# Side-chain substitutions in a minibinder against a Desulfobacula redox disulfide domain protein

The target is the hybrid cluster protein-associated redox disulfide domain-containing protein from Desulfobacula.

Target sequence: MSGKKKQVQNRITQQMTVLDVVSTCEKTLPVFKEYDAIAGECICCKSLFESIHSVAKKYDFDLQKLLNRLNAAASSNLL

Starting binder sequence: SPAQEKFIDKQFDSLKEHLKRAGLLEQFGEEKLEELKEKSKKKGSNPFVLMYEILKEMGTPKAVKALIVLGKLTDDPEFKKEIERLAQ

Predicted starting complex, target first:
């Protein structure tokens, strides 16, 4: 139970909300837009205050794959 | 129309549950949410507009943060401009 596991830059966990993720790193927004096509609706509009875990369950996404995609985007120095 | 009103009722039920789970329902107040729901039945609104109106009414730092996100989701320049003004 130490602060060593505190949020390091660009670390996204399943307990964070969609709002937390996009606010912390705008580069994650395109990932959500890609998943919108699968969900058939705007995830950020409909699930803004829901955790990533809840979003994956709601839309039947692979949770770990979604987290990997979000963390990859958050760690990217690309445009 | 009765079909439109049922659709809006369902959207608000989902939205209310989201606000409750986020711990925001008490802050906004159920009375104001019901007022917004009745107003939306007369105008016909979509999920983006409903969330925008709720967040604007809340006015908290968290609500402003959320509005900024919504501003990035819309192509409507009037919503973007208004959100930028509210974020000042």
């Amino acid at each position: 139970m130490s602060g060593k596991k505190k949020q390091v830059q660009n670390r996204i966990t399943q307990q964070m909300t969609v709002l937390d993720v996009v606010s912390t790193c705008e580069k994650t927004l395109p990932v959500f837009k890609e998943y919108d096509a699968i969900a058939g609706e705007c995830i950020c509009c409909k699930s803004l205050f829901e955790s990533i875990h809840s979003v994956a369950k709601k839309y039947d996404f692979d949770l770990q794959k979604l987290l990997n995609r979000l963390n990859a985007a958050a760690s990217s120095n690309l445009l | 129309s009765p079909a439109q009103e049922k659709f809006i009722d369902k959207q608000f039920d989902s939205l209310k549950e989201h606000l409750k789970r986020a711990g925001l329902l008490e802050q906004f107040g159920e009375e104001k949410l019901e007022e917004l729901k009745e107003k939306s039945k007369k105008k016909g609104s979509n999920p983006f507009v409903l969330m925008y109106e709720i967040l604007k009414e809340m006015g908290t730092p968290k609500a402003v943060k959320a509005l900024i996100v919504l501003g990035k989701l819309t192509d409507d320049p009037e919503f973007k401009k208004e959100i930028e003004r509210l974020a000042q």

All structures and binding effects described here are computed predictions, not measurements.

## Step 1: L70Y

With L70Y applied to the starting binder, our first template, predicted binding to the target is sharply reduced. Leu70 sits in the binder's fifth helix and only grazes the target's Cys44. With tyrosine there, the binder cannot be placed reliably on the target. A leucine so close to the target may look like room to grow, but a rigid ring with a polar hydroxyl may not fit the space a flexible aliphatic chain occupies. The template keeps Leu70.

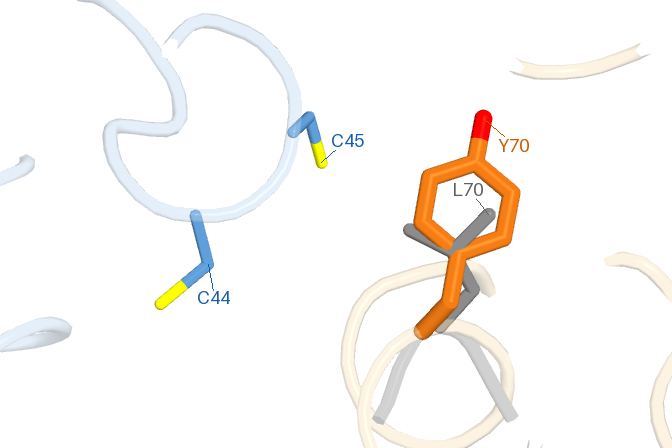
L70Y near the target's Cys44 and Cys45, with the old side chain in gray, the new one in orange and target residues in blue. Each close-up shows one of several predicted models, with close polar atoms joined by dashes; some don't hold up in repeat predictions, and the text doesn't count them.

## Step 2: R21F

The modelled interface after R21F is much less stable. Arg21, in the binder's first helix, has no consistent partner on the target, yet the phenylalanine variant has no dependable binding mode. Lost contacts therefore do not explain the result. One possibility is that a positive charge suits the neighborhood of the target's Glu50 better than a hydrophobic ring does. Arg21 stays.

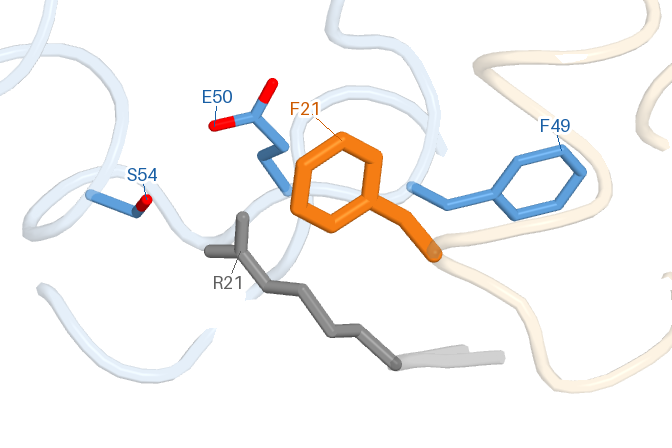
R21F beside the target's Phe49, Glu50 and Ser54.

## Step 3: L73Y

When L73Y is introduced into the template, predicted binding improves greatly. Leu73, in the binder's fifth helix, rests against the target's Leu29 and Cys44. Tyrosine keeps these contacts and extends to Lys33 and Cys42. Its side chain forms a hydrogen bond with the target's Asp36, and its backbone forms one with Lys33.

This patch appears to suit a larger aromatic residue, whose ring can cover hydrophobic surface while a polar group reaches the carboxylate. Elsewhere, the binder's His18 gains contact with the target's Lys46 and Leu48, including a hydrogen bond to the Leu48 backbone, which suggests that the whole binder seats more closely. The L73Y variant becomes the template.

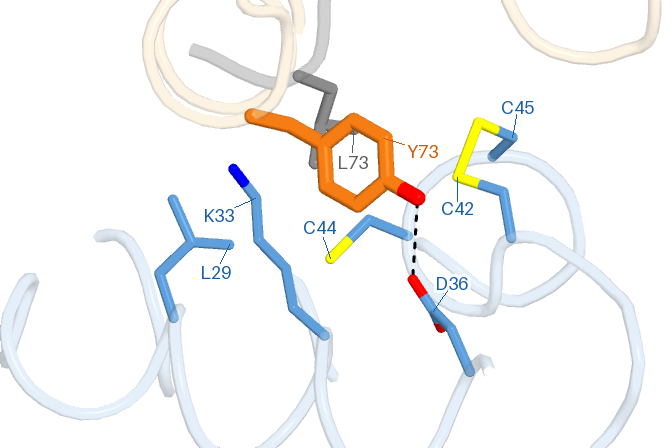
L73Y among the target's Leu29, Lys33, Asp36, Cys42, Cys44 and Cys45.

## Step 4: L70Y with Tyr73 present

The L70Y variant's predicted engagement with the target fades steeply on this template too. The binder's Leu70 still just brushes the target's Cys44, and tyrosine again leaves the arrangement of the complex uncertain. Positions 70 and 73 lie about one helical turn apart, yet they respond in opposite ways to the same exchange. The value of a ring evidently depends on the space around it. The substitution is dropped.

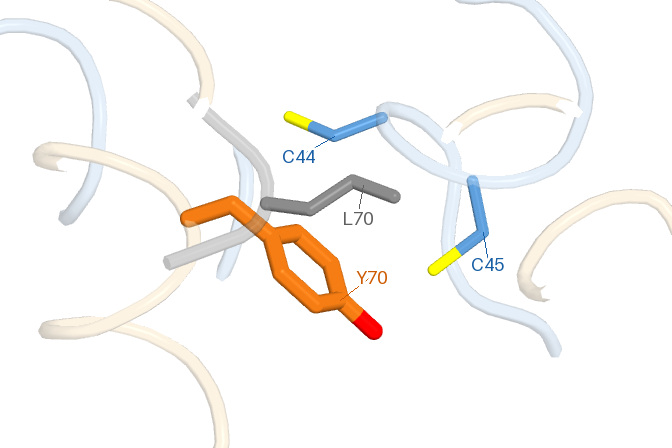
L70Y on the Tyr73 template, next to the target's Cys44 and Cys45.

## Step 5: F7E

With F7E applied, binding is predicted to be far weaker. Phe7, in the binder's first helix, makes no lasting contact with the target, and the glutamate variant yields no trustworthy complex. The interface offers no direct explanation. Phenylalanines often help hold helices together, so a charge here may disturb the fold that presents the binding residues. The template retains Phe7.

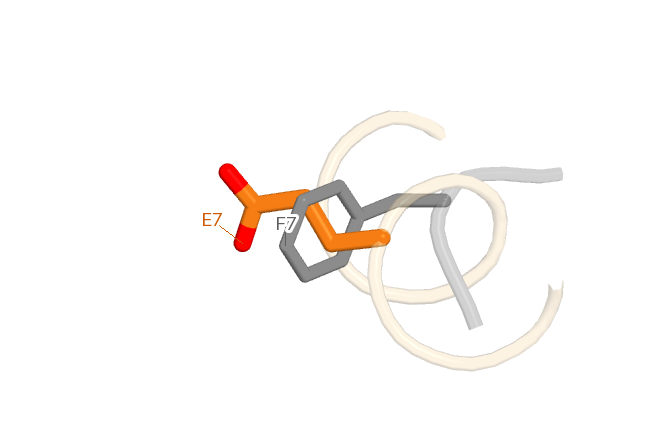
F7E, with the variant laid onto the earlier design's pose and no target residue close enough to be drawn.

## Step 6: S14A

The computed interface after S14A is considerably less stable. In this template, Ser14 of the binder's first helix forms a hydrogen bond with the target's Lys46. Alanine lacks the hydroxyl needed for that bond, and the variant's position on the target becomes unclear. Although alanine generally favors helices, an oxygen able to interact with the lysine seems to matter more here. Ser14 is kept.

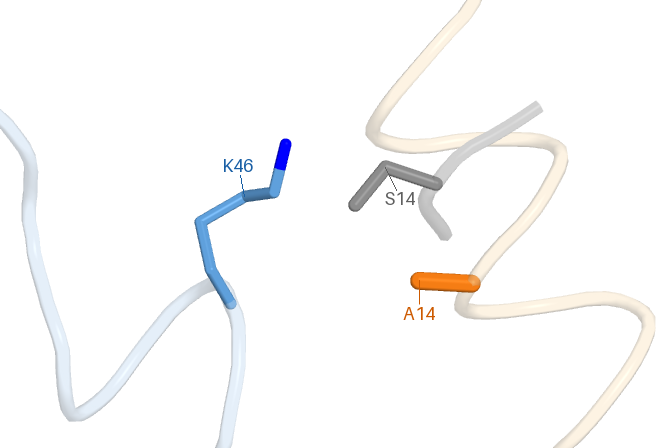
S14A near the target's Lys46, with the variant laid onto the earlier design's pose.

## Step 7: P47K

When P47K is introduced into the template, modelled binding weakens drastically. Pro47, in the binder's fourth helix, lies against the target's Lys46, and the lysine variant settles into no convincing orientation. The substitution puts a positive charge beside another, which could be repulsive. It also removes a compact ring that restricts the backbone. Either effect could contribute, and Pro47 remains.

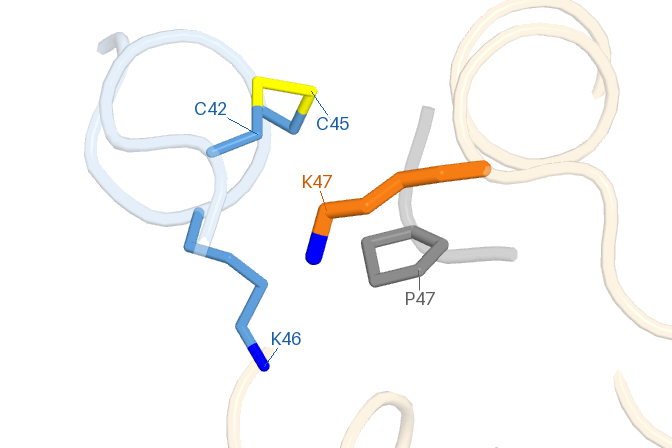
P47K near the target's Cys42, Cys45 and Lys46, with the variant laid onto the earlier design's pose.

## Step 8: F48V

The F48V variant's engagement with the target is expected to fall substantially. The binder's Phe48, also in the fourth helix, touches the target's Cys45. With valine, no reliable complex emerges. Valine is still hydrophobic, but it is much shorter and probably cannot cover the cysteine as the ring does. Its branching close to the backbone also makes it less suited to helices. The template keeps Phe48.

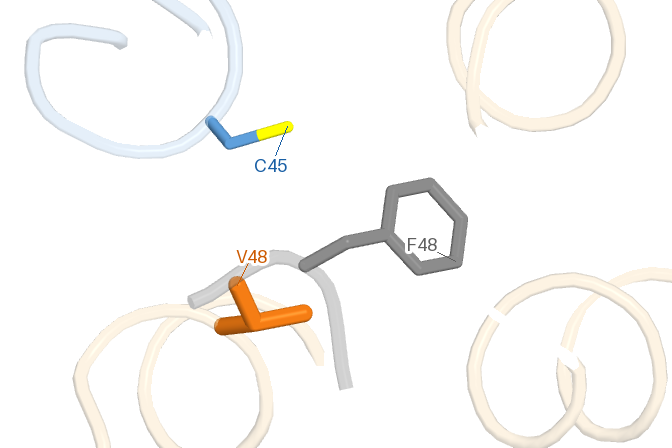
F48V beside the target's Cys45.

## Step 9: P47T

With P47T applied, predicted binding drops markedly. The binder loses the proline that meets the target's Lys46, and its placement is again uncertain. This result refines the reading of step 7: threonine is small and uncharged, so charge repulsion cannot account for both losses. What the variants share is the absence of proline, whose shape or backbone constraint is the likelier requirement. Pro47 is retained.

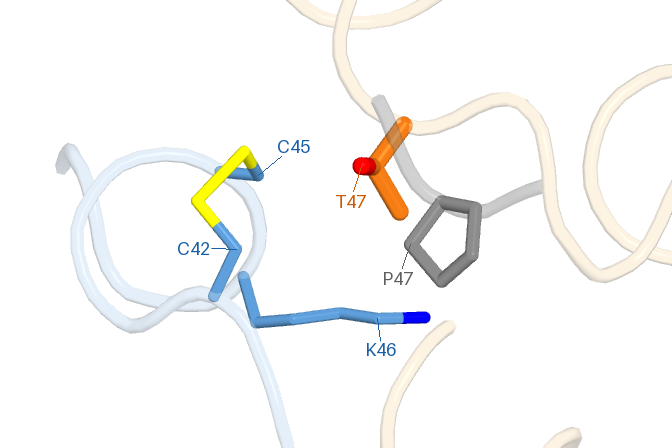
P47T near the target's Cys42, Cys45 and Lys46.

## Step 10: H18L

The predicted interface after H18L is far less stable. His18, in the binder's first helix, nestles along the target's loop at Lys46, Ser47, Leu48, Phe49 and Glu50. It makes hydrogen bonds to the backbone of Lys46, Leu48 and Phe49. The leucine variant has no well-defined position on the target.

Leucine is roughly comparable in size to histidine, but its side chain can neither donate nor accept a hydrogen bond. Covering the loop's polar backbone without supplying partners for it is probably costly. His18 stays.

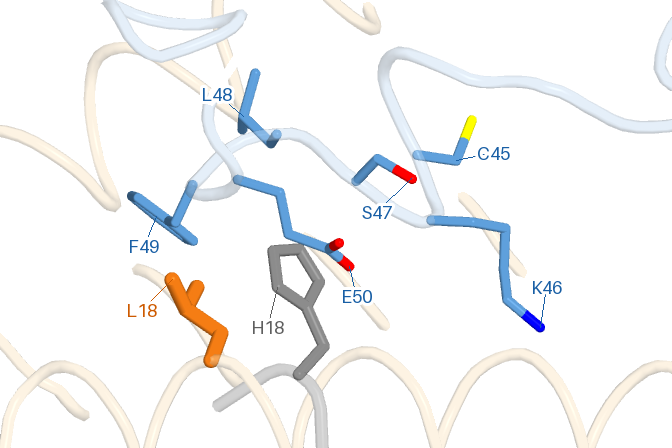
H18L against the target's Cys45 to Glu50, with the variant laid onto the earlier design's pose.

## Step 11: H18I

When H18I is introduced into the template, computed binding is severely weakened. Isoleucine distributes its bulk differently from leucine, but it is equally unable to replace the bonds from the binder's His18 to the target's loop backbone. It too gives no credible binding mode. Similar results from both shapes suggest that hydrophobic filling alone is insufficient here. The template is unchanged.

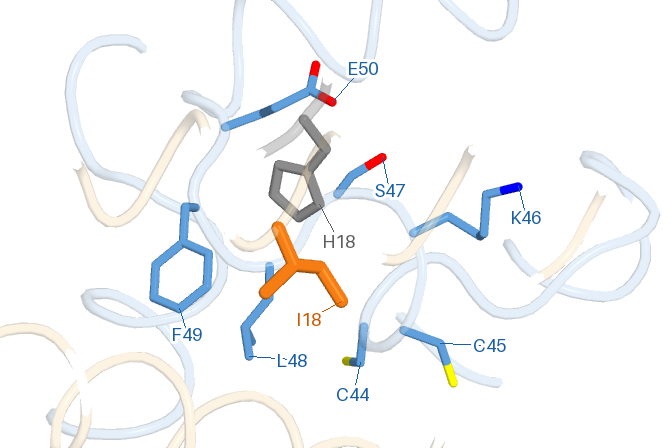
H18I against the target's Cys44 to Glu50, with the variant laid onto the earlier design's pose.

## Step 12: I54V and L70Y

With I54V and L70Y together, predicted engagement with the target declines sharply. Ile54, in the binder's fourth helix, has no regular contact with the target, while Leu70 skims the target's Cys44. The double variant cannot be positioned with confidence.

Shortening isoleucine to valine could in principle free space for a larger residue within the binder, but there is no sign of such a rescue. Because L70Y alone already causes a large loss, this step says little about I54V itself. Neither is carried forward.

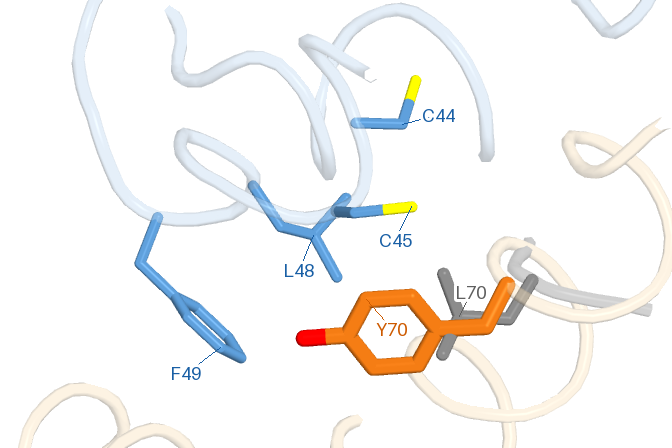
The L70Y substitution of this pair, near the target's Cys44, Cys45, Leu48 and Phe49.

## Step 13: Y73W and D75E

With Y73W and D75E applied, binding is predicted to be enhanced. The binder's Trp73 preserves tyrosine's contacts with the target's Leu29, Lys33, Cys42 and Cys44, along with the hydrogen bond from its own backbone to Lys33. The bond to the target's Asp36 is absent from this structure. In the binder's adjoining loop, Glu75 makes only glancing contact with Lys33, as Asp75 did.

The broader indole ring may cover the patch more fully, or the longer glutamate may bring its charge into a better position near the lysine. The contacts show no obvious gain, and neither substitution is tested alone, so the credit belongs to the pair. Both enter the template.

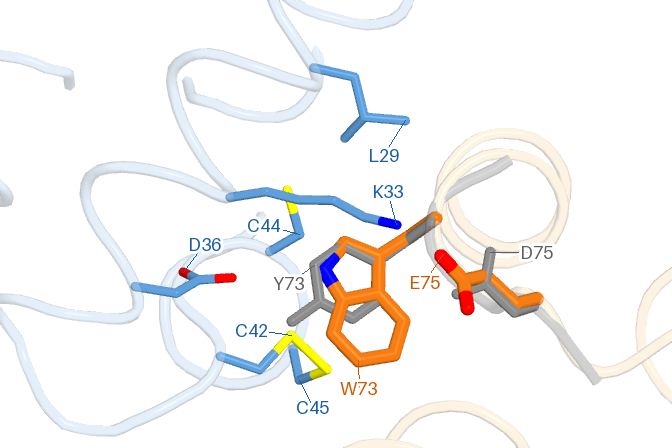
Y73W and D75E with the target's Leu29, Lys33, Asp36, Cys42, Cys44 and Cys45.

## Step 14: H18Y

The modelled interface after H18Y is much less stable. The binder's His18 still lines the target's loop from Lys46 to Glu50 and bonds to its backbone, whereas the tyrosine variant finds no dependable placement. Tyrosine is aromatic and can form hydrogen bonds, but its hydroxyl lies farther out than histidine's ring nitrogens. Together with the leucine and isoleucine results, this suggests that the loop needs polar atoms at the right distance, on a compact ring. His18 is kept.

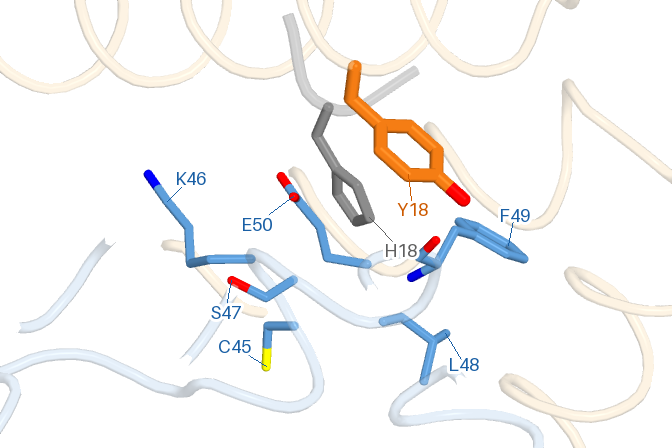
H18Y against the target's Cys45 to Glu50, with the variant laid onto the earlier design's pose.

## Step 15: H18Y and W73L

When H18Y and W73L are introduced into the template, predicted binding is greatly weakened. The binder gives up both the histidine at the target's loop and the large ring against the target's Leu29, Lys33, Cys42 and Cys44, and no reliable complex results. H18Y is enough for a large loss, so the added cost of W73L cannot be read here. Step 3 is the better evidence that an aromatic residue is preferable to leucine at position 73. Both substitutions are discarded.

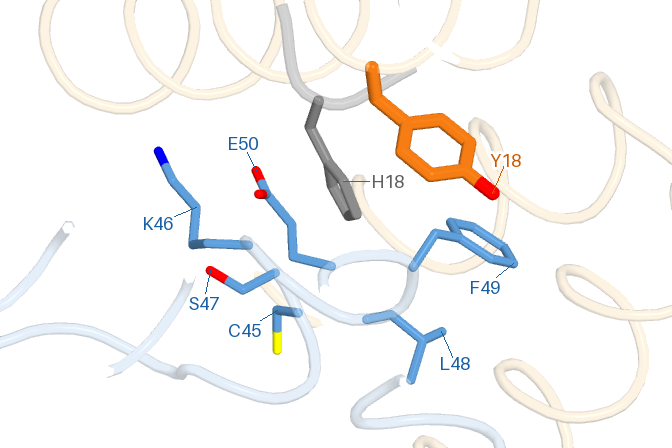
The H18Y substitution of this pair against the target's Cys45 to Glu50, with the variant laid onto the earlier design's pose.

## Step 16: S14D

The S14D variant's engagement with the target is predicted to intensify. In the current template, the binder's Ser14 makes only faint contact with the target's Lys46 and Lys58. Aspartate sits against Lys46 and forms a salt bridge with it. The binder's Lys65 also picks up contact with the target's Ser23.

Read alongside step 6, this gives a consistent trend: alanine offers the lysine no polar partner, serine offers a hydroxyl, and aspartate offers a complementary charge. S14D joins the template.

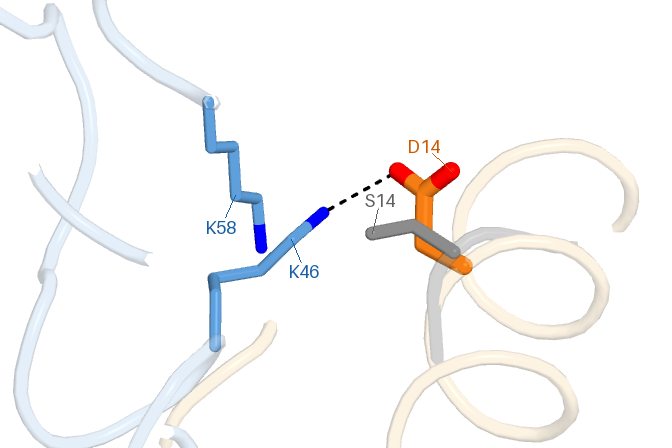
S14D near the target's Lys46 and Lys58.

## The resulting binder

The best design carries S14D, L73W and D75E relative to the start. Its predicted binding is far better than the starting binder's, and its interface is modelled with confidence.

Final binder sequence: SPAQEKFIDKQFDDLKEHLKRAGLLEQFGEEKLEELKEKSKKKGSNPFVLMYEILKEMGTPKAVKALIVLGKWTEDPEFKKEIERLAQ

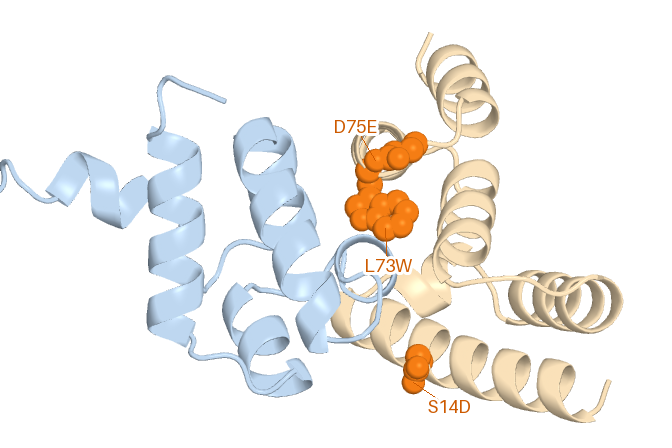
The whole final complex, with the target in pale blue, the binder in pale orange and the side chains that differ from the start as orange spheres.

## What this target wants from a binder

The predictions favor a large aromatic residue at binder position 73, covering the target's Leu29, Lys33, Cys42 and Cys44. Tyrosine brings a large gain, and tryptophan paired with Glu75 improves on it. In the final complex, Trp73 also forms a hydrogen bond with the target's Asp36.

Along the target's loop, they favor histidine at binder position 18 to bond with the backbone, proline at 47 against Lys46, and phenylalanine at 48 against Cys45. An aspartate at 14 complements the target's Lys46, which also forms a hydrogen bond with the binder's Gln11. The binder's Arg21 makes a salt bridge with the target's Glu50 in the final complex.

Other contacts are present in the modelled complex but untested by substitution. The binder's Ala22, Leu24, Met51, Leu55, Lys62 and Ala66 surround the target's Phe49. The binder's Val69 meets the target's Leu19 and Val22, and its Lys72 pairs with the target's Glu26.

The predictions argue against tyrosine at binder position 70, alanine at 14, valine at 48, lysine or threonine at 47, and leucine, isoleucine or tyrosine at 18. They also disfavor F7E and R21F, so a residue without an evident target contact should not be assumed free to change.